Scientist: The target is a thioredoxin-like protein from Haliotis: MRHVRTRVDFDESLAVNHGKLVVVDFYRDGCPACKEMTPFLEFLSKDFMYRDIVFLKVNVDVNQETATACNVTFLPTFKFYRSRREVDQIEGADQSQLVAKIQKHM

The starting nanobody, numbered sequentially: EVQLVESGGGLVQPGGSLRLSCTASGMVTDINELGWYRQAPGNQRELAATITTGGIINYADSVKGRFTISRDKNTVYLQMNSLKPEDTAVYYCHLDQEISPYVTRMYWGQGTQVTVSS

A model of the two together, with the target as the first chain:
């Protein structure tokens, strides 16, 4: 999974993955709700079913410009993009909802 | 909901001191962390100092030994000593609230300007 550290890198990551579903995990180190989602996201990223899905991580303390621009106030927040446009989001650590929304938009 | 109100900013000469305060009001329960971030012109917002509910304190390297964070109930303070022009920034109060084991909510104050100039 890729860690996106700047707003420019975030915008470029969306642009180069035009036509693919991009799932972005907004998180903070030491966030209790965030801790369990990283292994789950890694598991999904290695599943052949999701091979065409791009998984990105944004640490809100490292890349605050991106978090602010995306209006992230809850952690973890998962945002779903297609062709540089947000198509869905999840606020909170909900593995079943994450899979359901991935399948909805893939 | 929680509201954060900062005060104590202003203009000060290099070597001077300021004390910032931030009071949290509203549904102020289950606080994980309180603190201060700052944003200089043209830069990203960065951590300055934080304190957890358990009393664990974290300072940015650039302010260690000059800034002291403290907490009294729902109010957090930042004592800023030996101020430098590089400390010029908008200082934001920040609060993390545990909504549930599955969701944390971030709150930000409106910011208070600190200007260090001769």
């Amino acid at each position: 999974m890729r860690h996106v550290r700047t707003r420019v890198d975030f915008d470029e990551s969306l642009a180069v993955n035009h036509g693919k579903l991009v799932v972005v995990d907004f998180y903070r180190d030491g966030c209790p709700a965030c801790k369990e989602m990283t292994p789950f996201l890694e598991f999904l990223s290695k599943d052949f079913m999701y091979r065409d899905i791009v998984f990105l991580k944004v640490n809100v303390d490292v890349n605050q410009e991106t978090a602010t621009a995306c209006n992230v106030t809850f952690l973890p927040t998962f945002k779903f993009y297609r062709s540089r446009r947000e198509v869905d989001q999840i606020e909170g650590a909900d593995q079943s909802q994450l899979v359901a929304k991935i399948q909805k938009h893939m | 909901e929680v509201q954060l109100v900062e005060s104590g900013g202003g203009l000060v000469q290099p070597g001077g001191s300021l004390r910032l305060s931030c009071t949290a009001s509203g549904m102020v329960t289950d606080i994980n962390e309180l603190g201060w971030y700052r944003q200089a012109p043209g830069n990203q917002r960065e951590l300055a100092a934080t304190i957890t509910t358990g009393g664990i304190i974290n300072y940015a390297d650039s302010v260690k030994g000059r800034f002291t964070i403290s907490r009294d109930k729902n109010t957090v303070y930042l004592q800023m000593n030996s101020l430098k022009p590089e400390d010029t920034a908008v200082y934001y109060c920040h609060l993390d609230q545990e909504i549930s084991p599955y969701v944390t909510r971030m709150y930000w104050g409106q910011g208070t300007q600190v200007t260090v100039s001769s």

Colleague: The structures and outcomes here are a model's predictions, unverified by measurement.

Scientist: Binder H94 hydrogen-bonds to target R28, while in the CDR3 loop T104 pairs backbones with target L75 and R105 rests on target F74. Is H94→M + T104→I + R105→I predicted to bind less well than the starting design?

Colleague: Yes, far less well, with no reliable binding position. Losing histidine's hydrogen bond may contribute, but the mutations can't be separated.

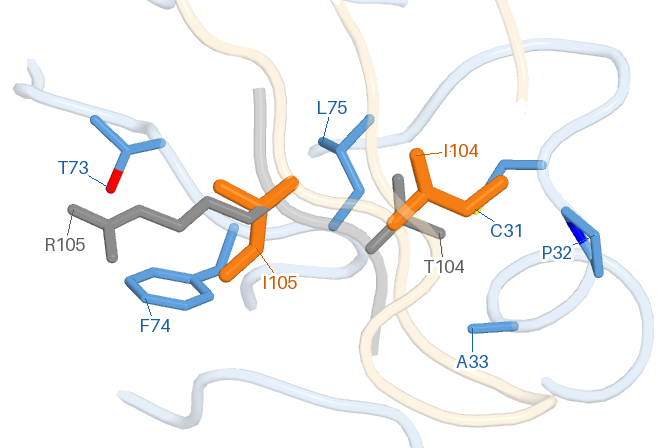
T104→I + R105→I overlaid on the earlier pose near target F74 and L75, with old side chains gray, new ones orange and target residues blue. The close-ups each come from a single predicted structure, whose polar contacts are dashed; the discussion ignores those that don't recur across predictions.

Scientist: Binder D96 forms a salt bridge with target R28, and E98 has no lasting contact. Tighter or looser predicted binding after D96→S + E98→D?

Colleague: Tighter, so this becomes the working design. S96 only grazes R28, D98 makes no regular contact, and binder M106 loses its packing on target V72. The contacts don't explain the gain, but that salt bridge appears dispensable.

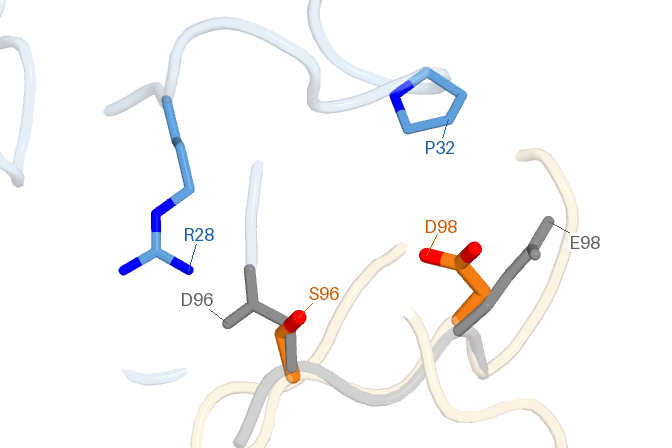
D96→S + E98→D near target R28 and P32.

Scientist: Binder E33, in CDR1, brushes target R28, and V103 lies against target F74 and G92. M106 nestles among target R28, V60, T73 and L75, pairing backbones with T73. Should I expect E33→D + V103→T + M106→Y to leave binding intact, or change it?

Colleague: Expect a large change for the worse. The model cannot place this mutant convincingly. A rigid tyrosine may fit poorly where flexible methionine sits, though the other mutations could matter too.

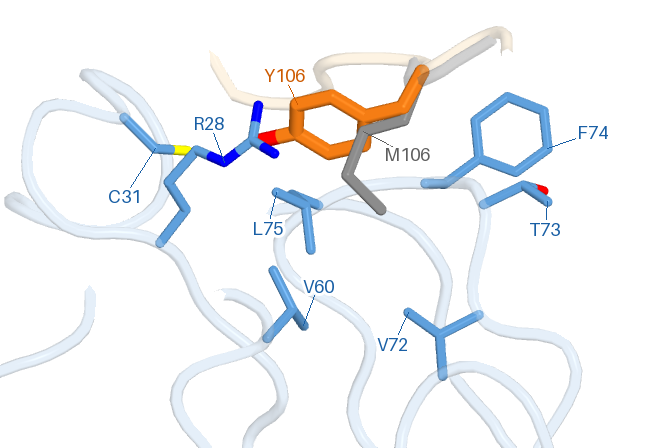
M106→Y overlaid on the earlier pose near target V60, T73 and L75.

Scientist: With binder V103 against target F74 and G92, and T104 bonded to target L75, does V103→Y + T104→G make a weaker or stronger predicted partner?

Colleague: Much weaker, it appears, and its placement is uncertain. Glycine may loosen the paired backbone, or tyrosine may crowd the surface beside F74.

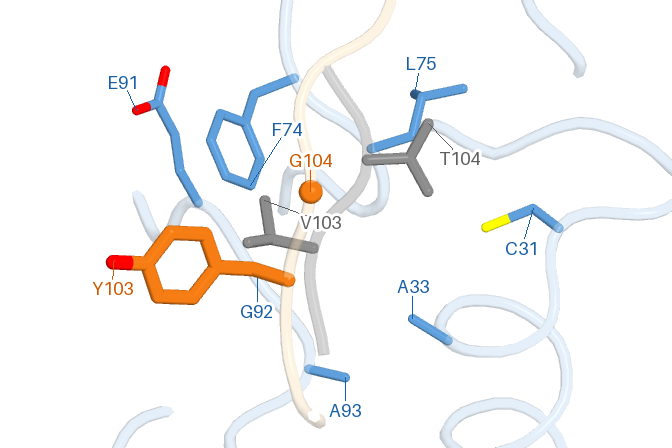
V103→Y + T104→G near target F74, L75 and G92.

Scientist: Binder N32 has no stable contact, E33 skims target R28, and Y102 pairs backbones with target A93. Does N32→Y + E33→R + Y102→F improve predicted affinity?

Colleague: No, it drops sharply, and no dependable pose emerges. Phenylalanine could still make the backbone bond, so I suspect repulsion between the new arginine and R28, though nothing isolates it.

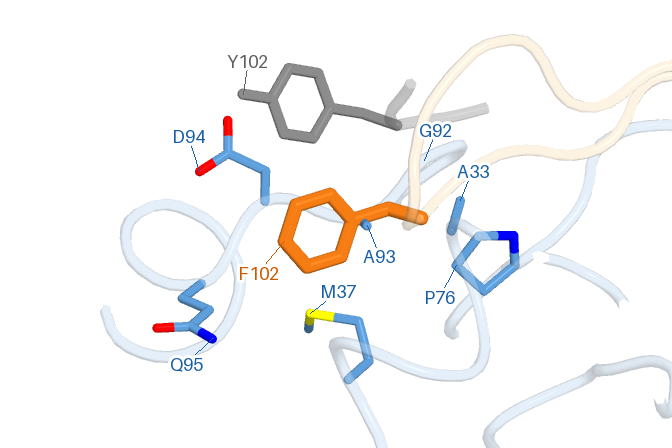
Y102→F overlaid on the earlier pose near target P76, G92 and A93.

Scientist: Binder Y102 bonds to target A93, and M106 fills the space by target R28, V60, T73 and L75. Is Y102→H + M106→F predicted to bind less well than the working design?

Colleague: Yes, less well. Both backbone bonds survive, and H102 adds packing on A93. F106 touches T73 and L75 but loses R28 and V60, perhaps because a ring cannot bend as methionine does.

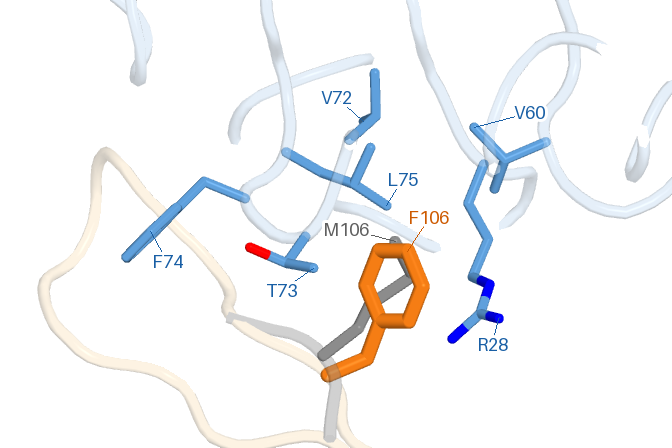
M106→F among target R28, V60, T73 and L75.

Scientist: In CDR3, P101 just reaches target A33, and R105 leans on target F74. Tighter or looser in the model after P101→F + R105→Q?

Colleague: Looser. F101 packs against target E36, and Q105 stays on F74. In the binder's framework, Y37 gains a hydrogen bond to target D61 and Q44 bonds to the backbone of target Q64 and E65, while R45 loses a backbone bond with Q64. Those additions may not repay the loss of proline's stiffness or arginine's reach.

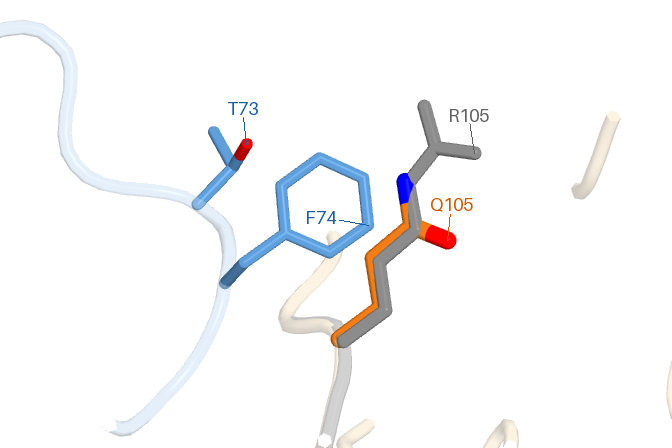
R105→Q beside target T73 and F74.

Scientist: Binder Y102 and T104 pair with the target backbone at A93 and L75. Should I expect Y102→R + T104→P to preserve binding or change it?

Colleague: The prediction is far worse, with no trustworthy pose. Proline lacks an amide hydrogen and restricts the backbone, which could disrupt pairing with L75. The arginine's share is unknown.

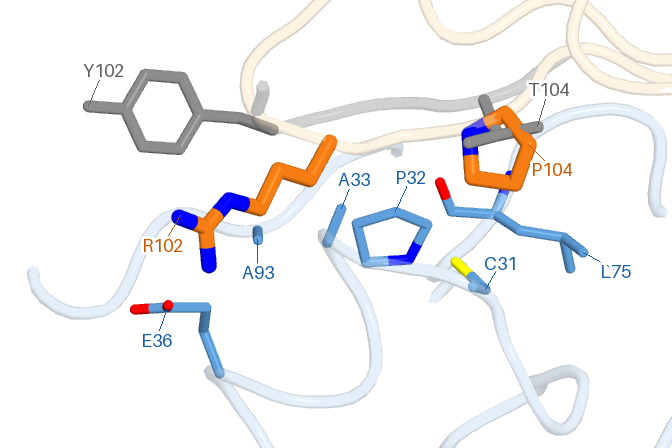
Y102→R + T104→P overlaid on the earlier pose near target L75 and A93.

Scientist: Take binder Y102, at target A93, and M106, spanning target R28, V60, T73 and L75. Is Y102→H + M106→I a weaker or stronger partner in the model?

Colleague: Weaker. The backbone bonds remain, but isoleucine, like phenylalanine, packs on T73 and L75 and misses R28 and V60. That suggests methionine's long, unbranched chain matters, although both mutants also carry H102.

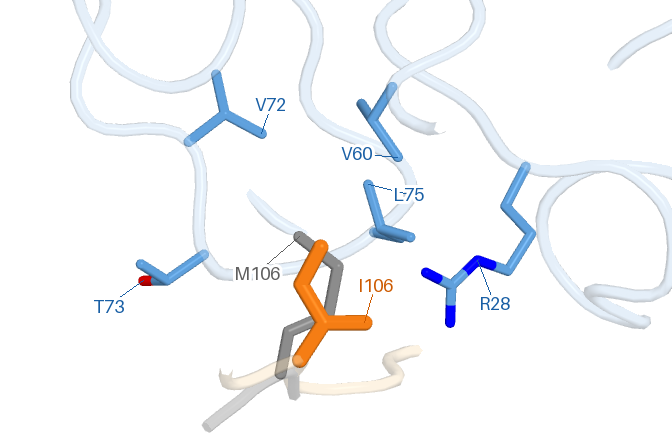
M106→I among target R28, V60, T73 and L75.

Scientist: Binder N32 holds no contact, H94 hydrogen-bonds to target R28, and T104 bonds to target L75. Could you tell me whether N32→Y + H94→Y + T104→M improves computed affinity?

Colleague: No, it falls steeply. Yet Y32 grazes target G30, Y94 bonds to and packs on R28, and M104 keeps the backbone bond while reaching target C31. These contacts leave the loss unexplained.

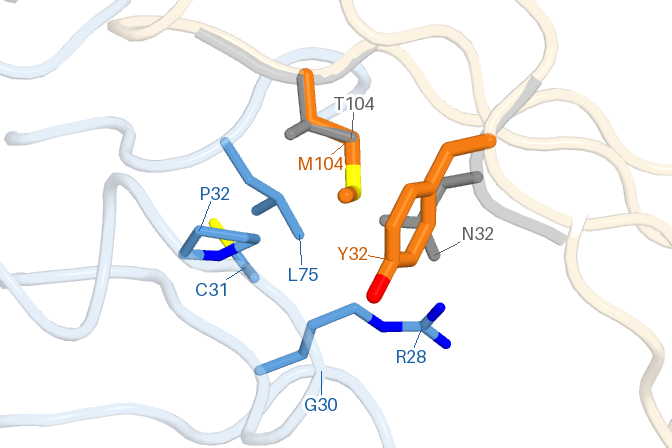
T104→M + N32→Y near target G30, C31 and L75.

Scientist: Binder N32 is unengaged, P101 brushes target A33, and T104 pairs with target L75. Is N32→T + P101→I + T104→P expected to bind less well than the working design?

Colleague: Yes, much less well, and the model finds no clear placement. Proline at 104 may again disturb the pairing, though it is again accompanied by other mutations.

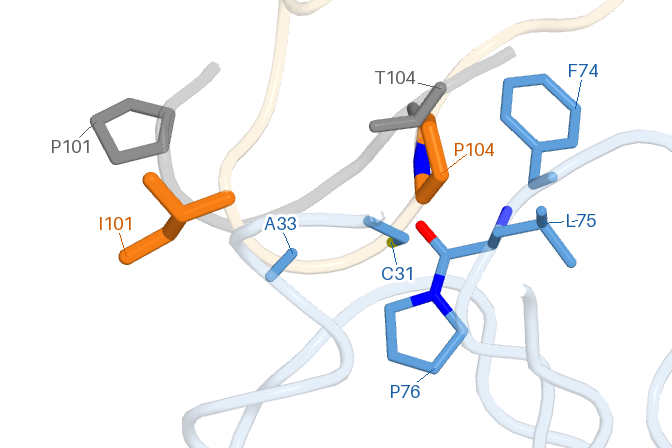
T104→P + P101→I overlaid on the earlier pose near target A33 and L75.

Scientist: Binder R105 covers target F74, and M106 contacts target R28, V60, T73 and L75. Tighter or looser predicted binding after R105→L + M106→Y?

Colleague: Far looser, without a credible pose. Both mutants with Y106 fare this way, consistent with a poor fit there, but losing R105 may also cost something.

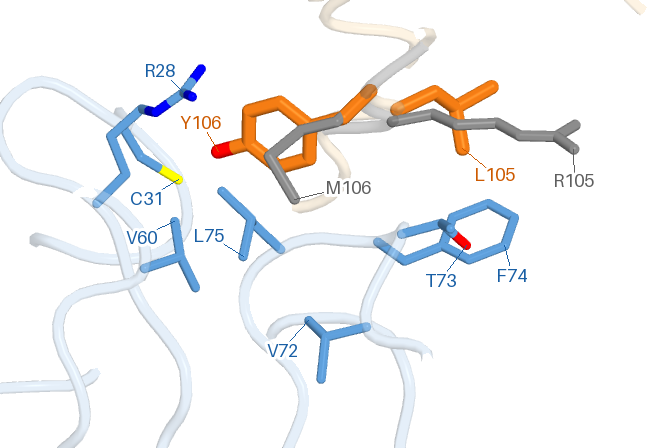
M106→Y + R105→L overlaid on the earlier pose near target T73, F74 and L75.

Scientist: In CDR3, I99 has no persistent contact, V103 sits on target F74 and G92, and T104 bonds to target L75. Should I expect I99→D + V103→R + T104→L to leave binding intact, or change it?

Colleague: Expect a change for the better, making this the working design. D99 now touches F74. R103 retains valine's packing and adds a hydrogen bond to the backbone of target E91, while L104 both bonds to and packs on L75. Arginine's long stem and polar tip seem to suit this surface, and leucine adds nonpolar contact, but the credit can't be divided.

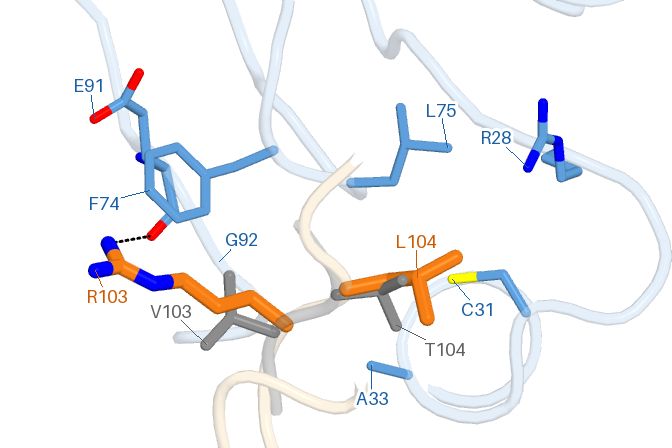
V103→R + T104→L near target F74, L75, E91 and G92.

Scientist: Binder S96 and P101 lightly touch target R28 and A33, respectively, and R103 engages target F74, E91 and G92. Is S96→A + P101→G + R103→F predicted to be a weaker or stronger partner?

Colleague: Much weaker. A96 still skims R28, and G101 brushes target P32. F103 spreads over target A33, F74, P76, G92 and A93 but lacks the E91 bond. Binder Y102 switches its backbone bond from A93 to A33 and packs on P32 and A33. The loop seems to shift, perhaps through glycine's flexibility or the ring's bulk.

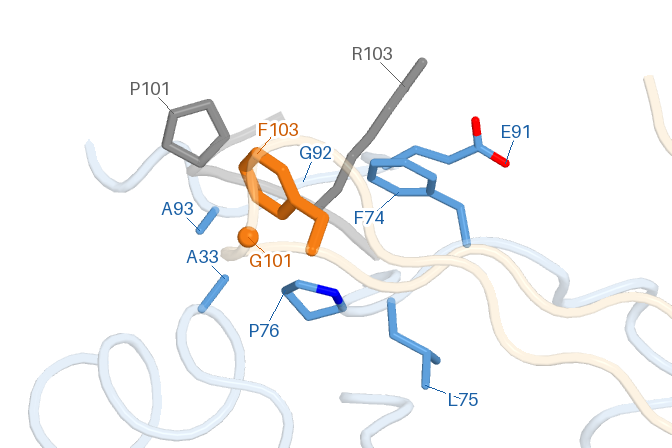
R103→F + P101→G near target A33, F74, E91 and A93.

Scientist: Binder S96 grazes target R28, and L104 packs and pairs with target L75. Does S96→K + L104→N improve modelled affinity?

Colleague: No, it drops greatly, leaving the pose unresolved. Lysine may repel R28, and asparagine is a polar substitute at a nonpolar contact.

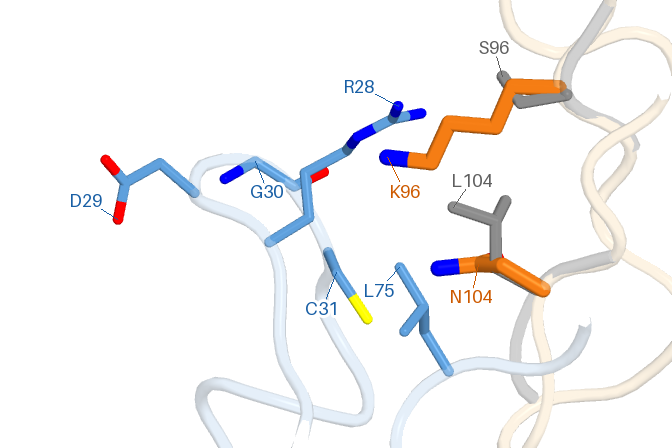
L104→N + S96→K overlaid on the earlier pose near target R28, C31 and L75.

Scientist: Binder D30, in CDR1, has no regular contact, and S96 skims target R28. Is D30→K + S96→A predicted to bind less well than the working design?

Colleague: No, better, and both mutations are kept. K30 makes no lasting contact, and A96 only brushes R28. Elsewhere, binder E33 gains a salt bridge with R28, Y37 packs on target D61, and Q44 bonds to the backbone of target V62, while R45 stops packing on target Q64. The benefit looks indirect. It also suggests A96 was not the main problem alongside G101 and F103.

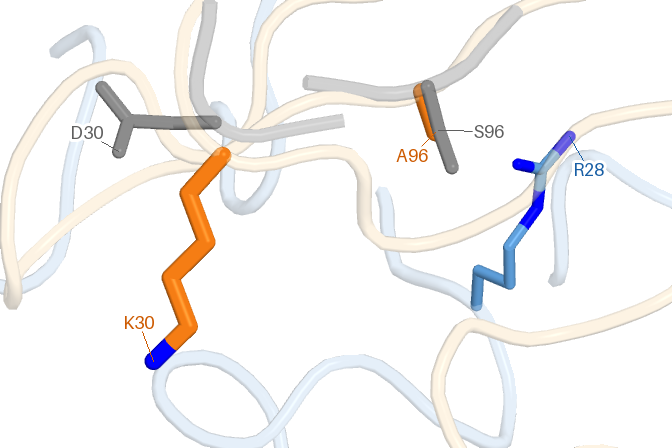
S96→A + D30→K with target R28.

Scientist: Which design is best overall?

Colleague: This one, with D30→K + D96→A + E98→D + I99→D + V103→R + T104→L relative to the start. It is predicted to bind far better, with a confidently modelled interface: EVQLVESGGGLVQPGGSLRLSCTASGMVTKINELGWYRQAPGNQRELAATITTGGIINYADSVKGRFTISRDKNTVYLQMNSLKPEDTAVYYCHLAQDDSPYRLRMYWGQGTQVTVSS

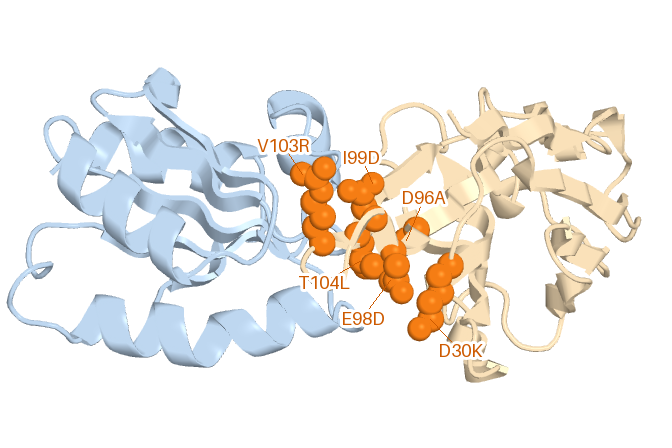
The final complex, with the target pale blue, the binder pale orange and side chains differing from the start as orange spheres.

Scientist: What does this target want from a binder?

Colleague: The predictions favor a CDR3 whose backbone pairs with target A93, L75 and T73 through binder Y102, L104 and M106. They favor flexible methionine at 106, nonpolar leucine at 104 near target C31, and arginine at 103 to cover target F74 and reach E91's backbone. Binder D99 and R105 also rest on F74.

Around target R28, they favor acidic E33, hydrogen-bonding H94 and a small, neutral residue at 96. Binder framework residues Y37, Q44, R45 and W108 supply polar bonds and packing around target D61 to E65.

They disfavor rings or branching at binder 106, rings at 103, proline, glycine or asparagine at 104, replacing P101, and positive charges at 33 or 96. Since every mutant combines mutations, each preference remains an inference.